# Shaping a minibinder against a YbaK domain protein

This site poses a mixed chemical problem: hydrophobic side chains lie among charged residues and loops with exposed backbone groups. A binder has to cover the greasy parts while compensating any polar group it takes out of water. The target is a YbaK/aminoacyl-tRNA synthetase-associated domain-containing protein from Hyphomicrobiales, and the minibinder has 79 residues.

Target sequence: MTADPSAPALALLEKLGIRHRTVEHPPVFTVAESQALRGTLPGGHTKNLFTKDKADRLFLITAEEDSPIDLNATSKLLGTKGRLSFASAELLRAHLGVEPGSVTPLALVNDKAVAVTFILEKRLLEHEIINVHPLINSRTTALKREDLLAYIAATGHKVEVLELPHRALAPEAEG

Starting binder: GEEEERERAFEEFAEEVVRELRRLFRENGIRPSRRLWRRIRRMLRRAKRFWGDQLSKLTAEELADVFLDLVLDMWEEEQ

Backbone model:
């Protein structure tokens, strides 16, 4: 083991004096696994989309895990060129320094050029505590919502807090 | 075991995404070839390995939206 994958995020949290609690758990790969983990960790939980538009502008969208995001409407709201699509693994590693399973707003610490536009779903801020991965999906760090915002600001990124469009759900969702 | 459950979950998820993409193609008057559907399924298998946590928390509709432009590009390439 040559490096702790969480170290850049934890170092910034410590530099800012932010209290945090980090737990270890098996990596999450399925909806069922995510729901089980969520049941053991109080607070809000996120999903994260690292995306690009047709002009190759990069967006990290962090939303509440249960939000059924309408990405087409979100593209229009953001004024992107064309629809948003997933950015490549190469772009993810180059800008955020994480593997695809570990996308997190804490990875903005690695975007030194501030090349990524960060979007936060307003709904997530209804939680006093927000759970995010510290750069690896086998760990989860609980932060106060204000501390998450302070962390992101310290990385040099603007936090755009938006009410993201949701898709209408079927009457018997999942049924 | 655990690995088999994950494979089964992925297959169910991928089928939902394909179903959504078929709906979107019908709305746009596009009829993909069998070759294109094989390429789409291969893309989805790569996305599973590549996108981990993002895929586990997204709906099939969200993934279909994200993939639509990529698949349309693949379709246009075949024309």

The structures, and every verdict on whether a substitution helps, hurts or preserves binding, are computed rather than measured. Substitutions always refer to the binder, and each variant is built from and compared with the best design so far.

## 1. L58W

L58W, in the loop between helices 2 and 3, is predicted to bind far better and is kept. The tryptophan lies against target K47, N48, L49, I69 and L71 and hydrogen-bonds to the N48 backbone. An indole plausibly suits this spot by combining a broad nonpolar face with an NH donor. The starting design has no reliable placement, so leucine's contacts cannot be compared.

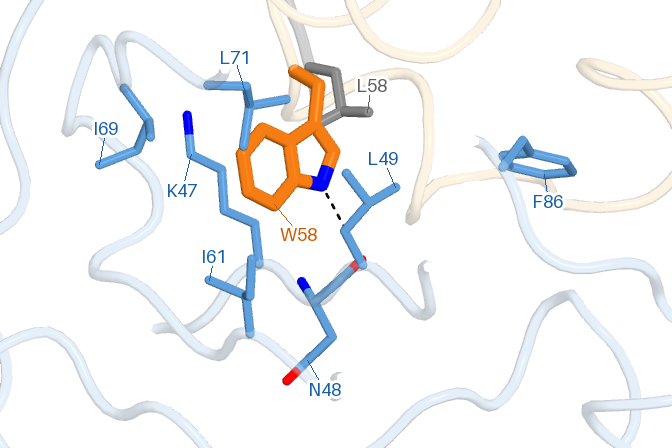
L58W, with the old side chain gray, the new one orange and target residues, including K47, N48, L49, I69 and L71, blue. The close-ups each come from a single predicted structure, whose polar contacts are dashed; some don't hold up in repeat predictions, and the text doesn't count them.

## 2. F50V

With F50V in helix 2, predicted affinity is essentially unchanged, so phenylalanine stays. Valine touches target A89 instead of P100, and binder W51 loses contact with target L92 and P100. The aromatic ring at position 50 therefore seems dispensable.

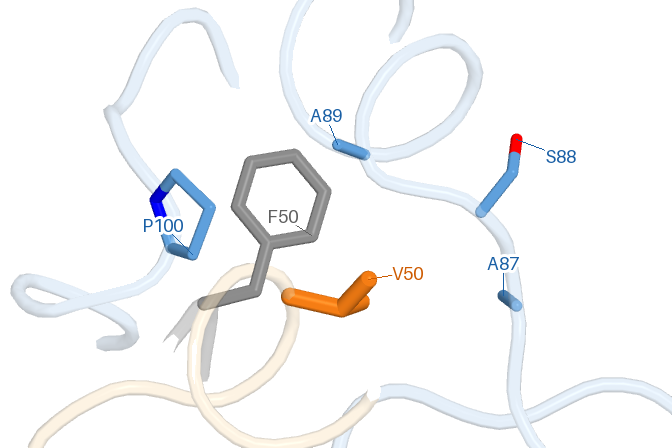
F50V near target A87, S88, A89 and P100, with the old binder superimposed on the new pose.

## 3. W51M

W51M, also in helix 2, performs about equally in silico and is not adopted. Tryptophan spans target F86, L92, P100 and V103, whereas methionine keeps only F86. New contacts elsewhere, including binder L63 against target F86, may compensate.

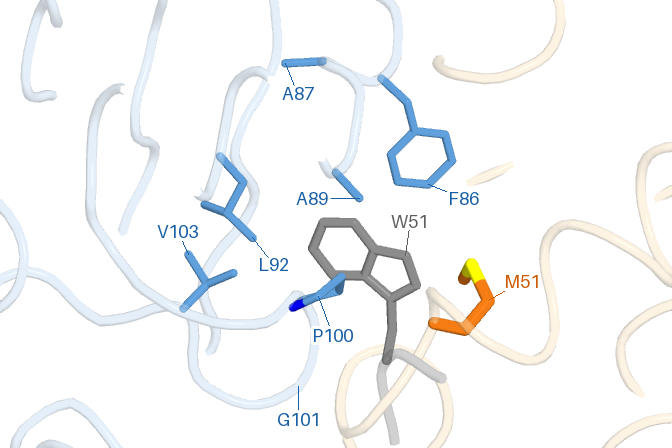
W51M among target F86, L92, P100 and V103.

## 4. F50E+Q54E

The helix 2 pair F50E+Q54E gives a better predicted binder, and both substitutions carry forward. Binder F50 rested on target P100, while E50 only grazes P100 and G101. Position 54 trades a hydrogen bond with target N48 for bonds to the backbone of G101, S102 and V103. Backbone NH groups are good partners for a carboxylate, although this variant alone cannot divide the credit.

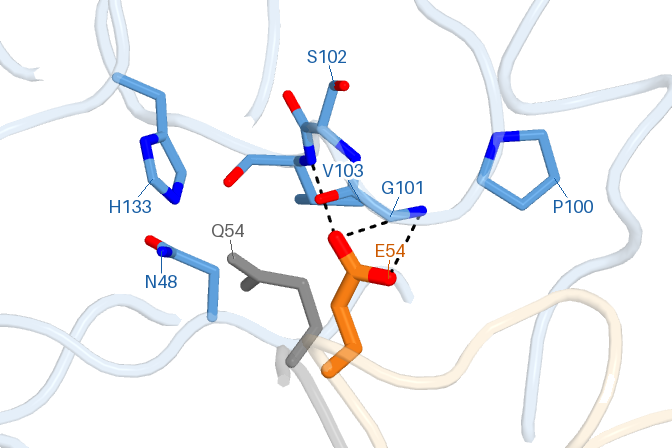
Q54E beside target N48, G101, S102 and V103.

## 5. D69P

Predicted affinity is much higher with D69P in helix 3, making this the best design so far. Aspartate's salt bridges with target K54 and R83 give way to a proline ring resting against R83 and S85. Elsewhere, binder E50 gains a backbone hydrogen bond with target G101, while E54 loses its bonds to G101 and V103. Proline's packing and rigidity may be worth more here than ion pairs, which must compete with water.

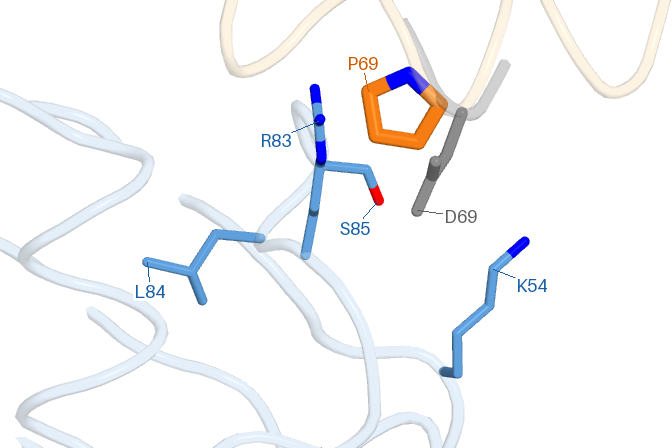
D69P with target K54, R83, L84 and S85.

## 6. V66F

V66F, in helix 3, underperforms in silico and is dropped. Valine nestles among target L49, L71, L84, S85 and F86, with its backbone hydrogen-bonded to that of F86. Phenylalanine loses L49 and F86, backbone bond included, and the binder shifts on the target. The ring is probably too large for the space.

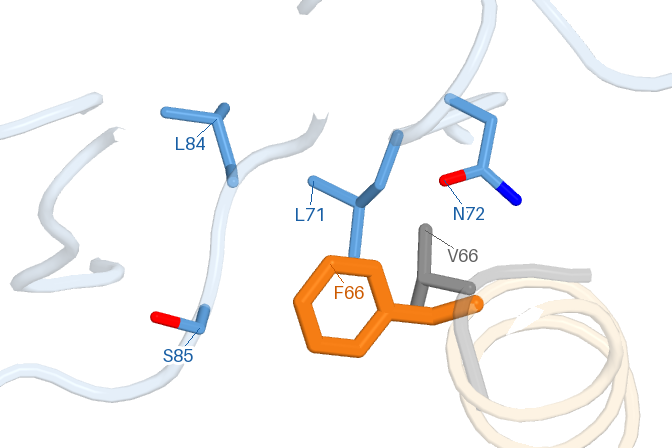
V66F near target L71, N72, L84 and S85, with the old binder superimposed on the new pose.

## 7. R6Y+E62Q

Combining R6Y in helix 1 with E62Q in helix 3 makes a poorer predicted binder, so neither is kept. Position 6 exchanges contact with target F29 for a hydrogen bond to E33. Glutamine at 62 still bonds to the target I69 backbone but lacks the salt bridge with K47. Losing that charge pair is a plausible cause, though either substitution could be responsible.

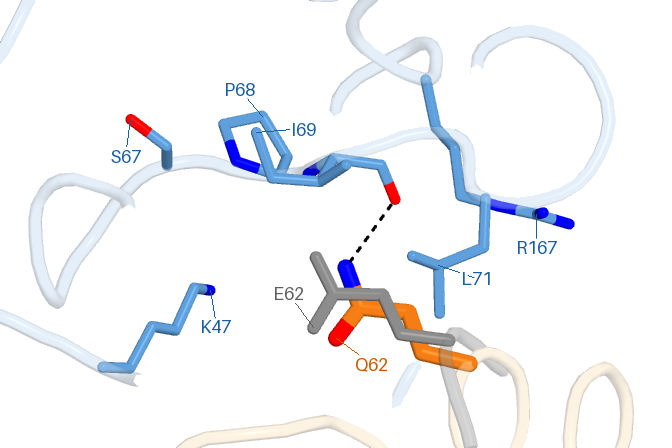
E62Q beside target K47, P68, I69 and L71.

## 8. F67H

F67H, in helix 3, is predicted to bind worse and is set aside. Both rings contact target F86, but histidine is smaller and more polar, and probably covers it less well. Binder K48 and E50 also lose hydrogen bonds to the target backbone.

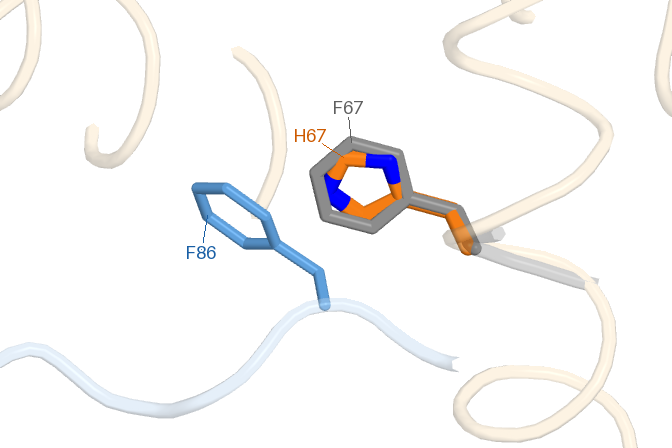
F67H next to target F86.

## 9. W51Y

W51Y leaves predicted binding about level, and tryptophan remains. Tyrosine holds on to target F86 and P100, gives up target F50, L92 and V103, and hydrogen-bonds to the A87 backbone. That bond, with new ones from binder S56 and D65, may offset the reduced hydrophobic coverage.

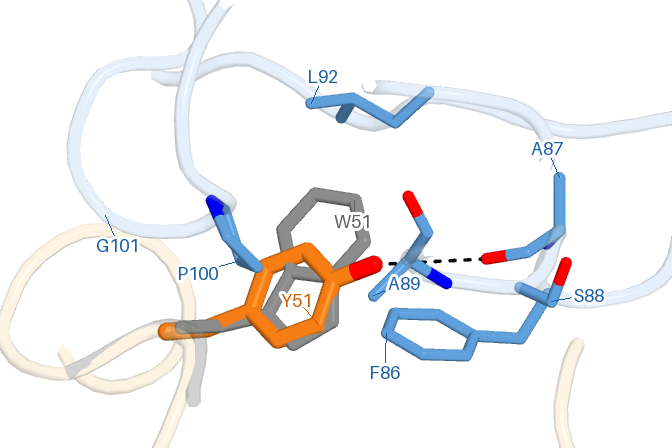
W51Y among target F86, A87, L92 and P100.

## 10. P69G

Predicted affinity is far lower with P69G, so proline stays. Glycine scarcely reaches target R83 and loses S85. It removes both the ring's surface and its restraint on the backbone, which suggests that D69P did more than eliminate a negative charge.

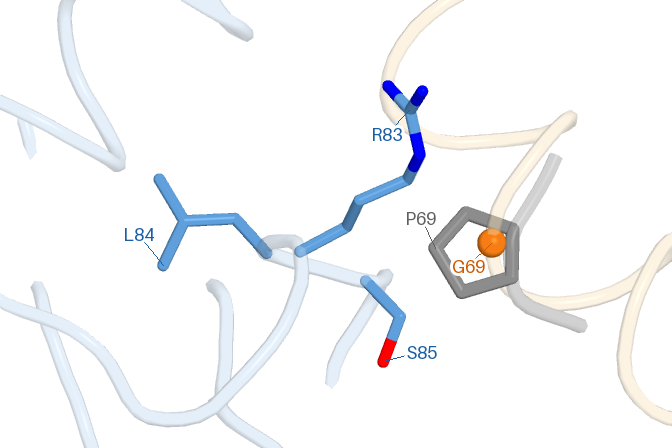
P69G beside target R83, L84 and S85.

## 11. W51L

W51L is a poorer predicted binder and is discarded. Of tryptophan's target partners, leucine retains only F86. Methionine did the same without penalty in an earlier background, so lost coverage cannot be the whole explanation. Leucine's branched shape may adapt less easily, or the intervening substitutions may matter.

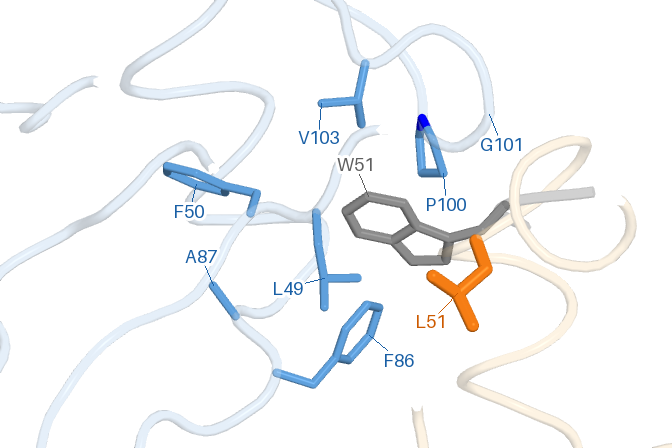
W51L with target F50, F86, P100 and V103.

## 12. E54Q

The reversion E54Q underperforms badly in silico, and glutamate is retained. In this background, glutamate hydrogen-bonds to target N48 and touches V103. Glutamine instead contacts target L49, F86 and V103 and bonds to the backbone of target F50. Since the side chains are nearly the same size, the result points to the carboxylate itself and supports Q54E as a contributor in variant 4.

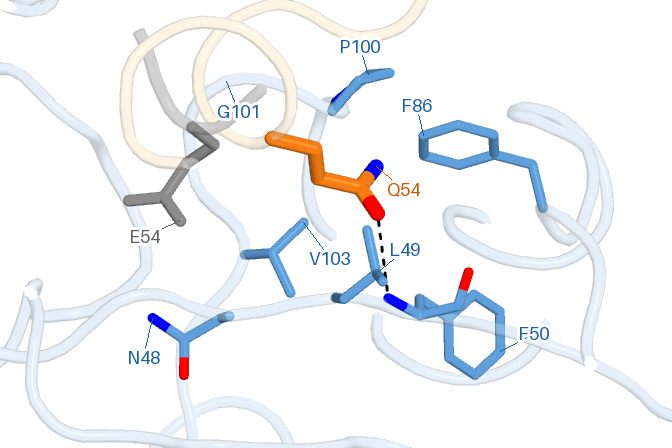
E54Q among target N48, L49, F50, F86 and V103.

## 13. R46P

R46P is predicted to bind worse and is not carried forward. Neither residue has a persistent target contact, so direct interactions do not explain the result. Proline lacks a backbone NH and may distort helix 2, which presents binder W51 and E54.

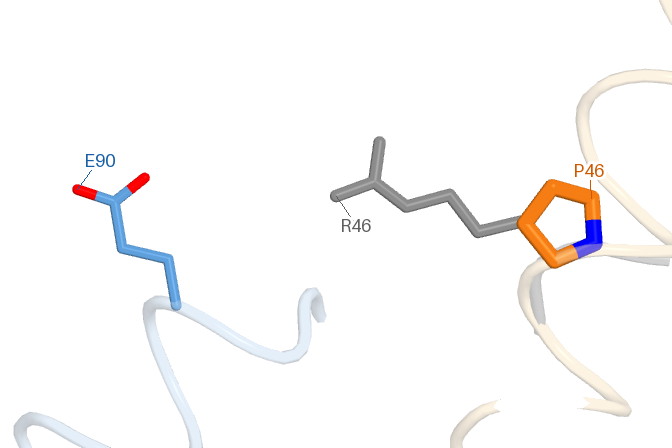
R46P shown with target E90.

## 14. L63E

L63E, in helix 3, gives a much poorer predicted binder and is rejected. Leucine only brushes target L49, and glutamate finds no lasting partner. That small loss hardly explains so large an effect. More likely, a charge is costly in these hydrophobic surroundings or disturbs the binder's own packing.

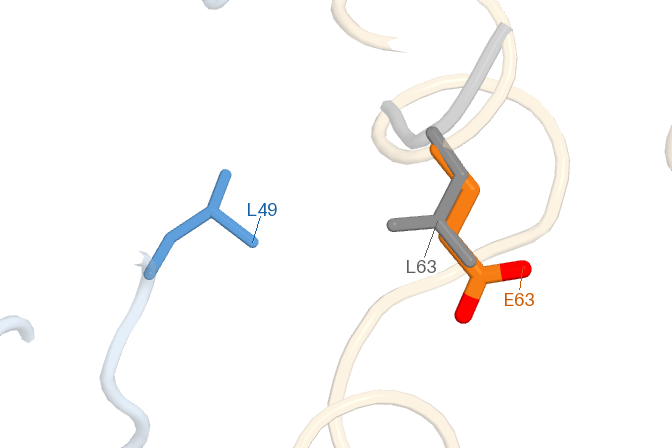
L63E near target L49.

## 15. D53R+D65E

With D53R+D65E, predicted affinity is lower, so both aspartates stay. In helix 2, arginine gains a backbone hydrogen bond with target V28 but loses aspartate's contact with F29 and bond to S34. In helix 3, the longer glutamate gives up the salt bridge to target R167 and makes only glancing contacts. Either loss could account for the decline.

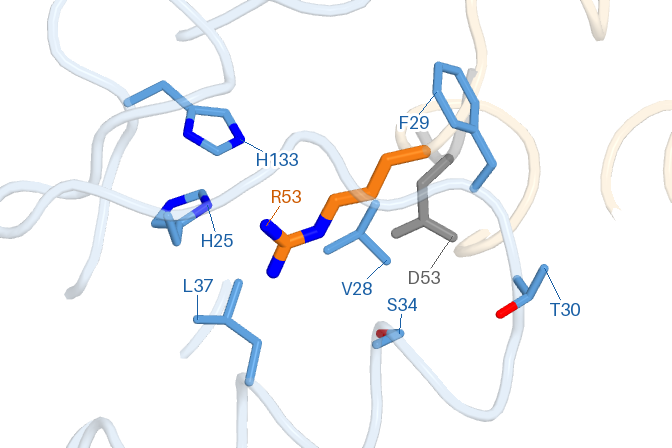
D53R beside target V28, F29, S34 and H133.

## 16. F10I

F10I, in helix 1, outperforms the best design so far in silico and is adopted. Phenylalanine had no consistent target contact, whereas isoleucine meets target F29, as binder A9 and K48 now do too. The smaller side chain may let the helices settle around that ring. Binder E50 loses its contacts with target P100 and G101.

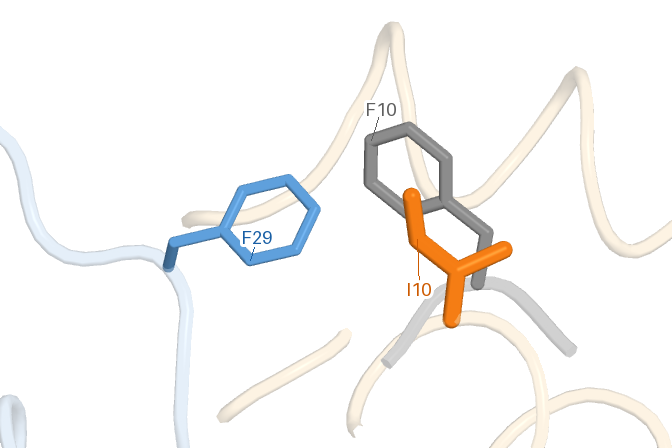
F10I next to target F29.

## 17. W51Y+S56A

W51Y+S56A, both in helix 2, is predicted to bind about as well and is not taken up. Tyrosine keeps target F86, A89, L92 and P100, loses S88 and V103, and adds a hydrogen bond to the A89 backbone. Alanine touches target T30 just as serine does. Preserving most contacts probably explains the tolerance.

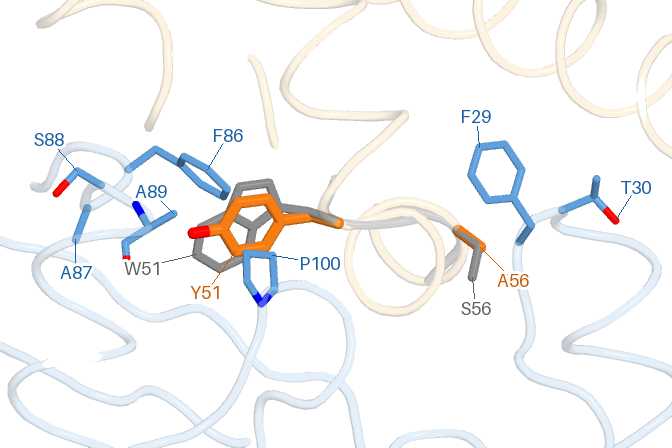
W51Y+S56A with target T30, F86, A89 and P100.

## What this target wants

The best design overall is variant 16, which carries F10I+F50E+Q54E+L58W+D69P. It is predicted to bind far better than the start, with a confidently modelled interface.

Final binder: GEEEERERAIEEFAEEVVRELRRLFRENGIRPSRRLWRRIRRMLRRAKREWGDELSKWTAEELADVFLPLVLDMWEEEQ

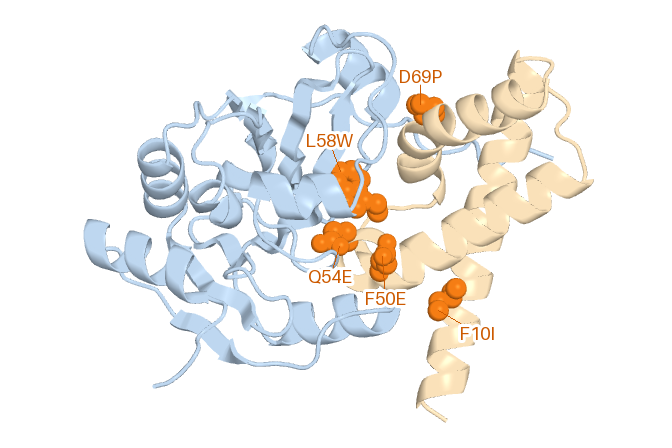
The final complex, with the target pale blue, the binder pale orange and side chains that differ from the start as orange spheres.

The predictions favor a hydrophobic center with closely fitted shapes: tryptophan at binder position 58 against target K47 to L49, compact valine at 66, phenylalanine at 67 and nonpolar leucine at 63. Around it, they favor proline at 69 against target R83 and S85, and isoleucine at 10 against target F29.

Among polar groups, the clearest preference is for glutamate at 54, which in the final model engages the target backbone from G101 to V103. Binder E62, D53 and D65 also look worth keeping, although they were changed only in paired substitutions. Position 50 appears permissive, and 51 accepts tryptophan, tyrosine or, in an earlier background, methionine.

The predictions argue against extra bulk at 66, a negative charge at 63, histidine at 67, leucine at 51, a neutral amide at 54, glycine at 69 and proline at 46.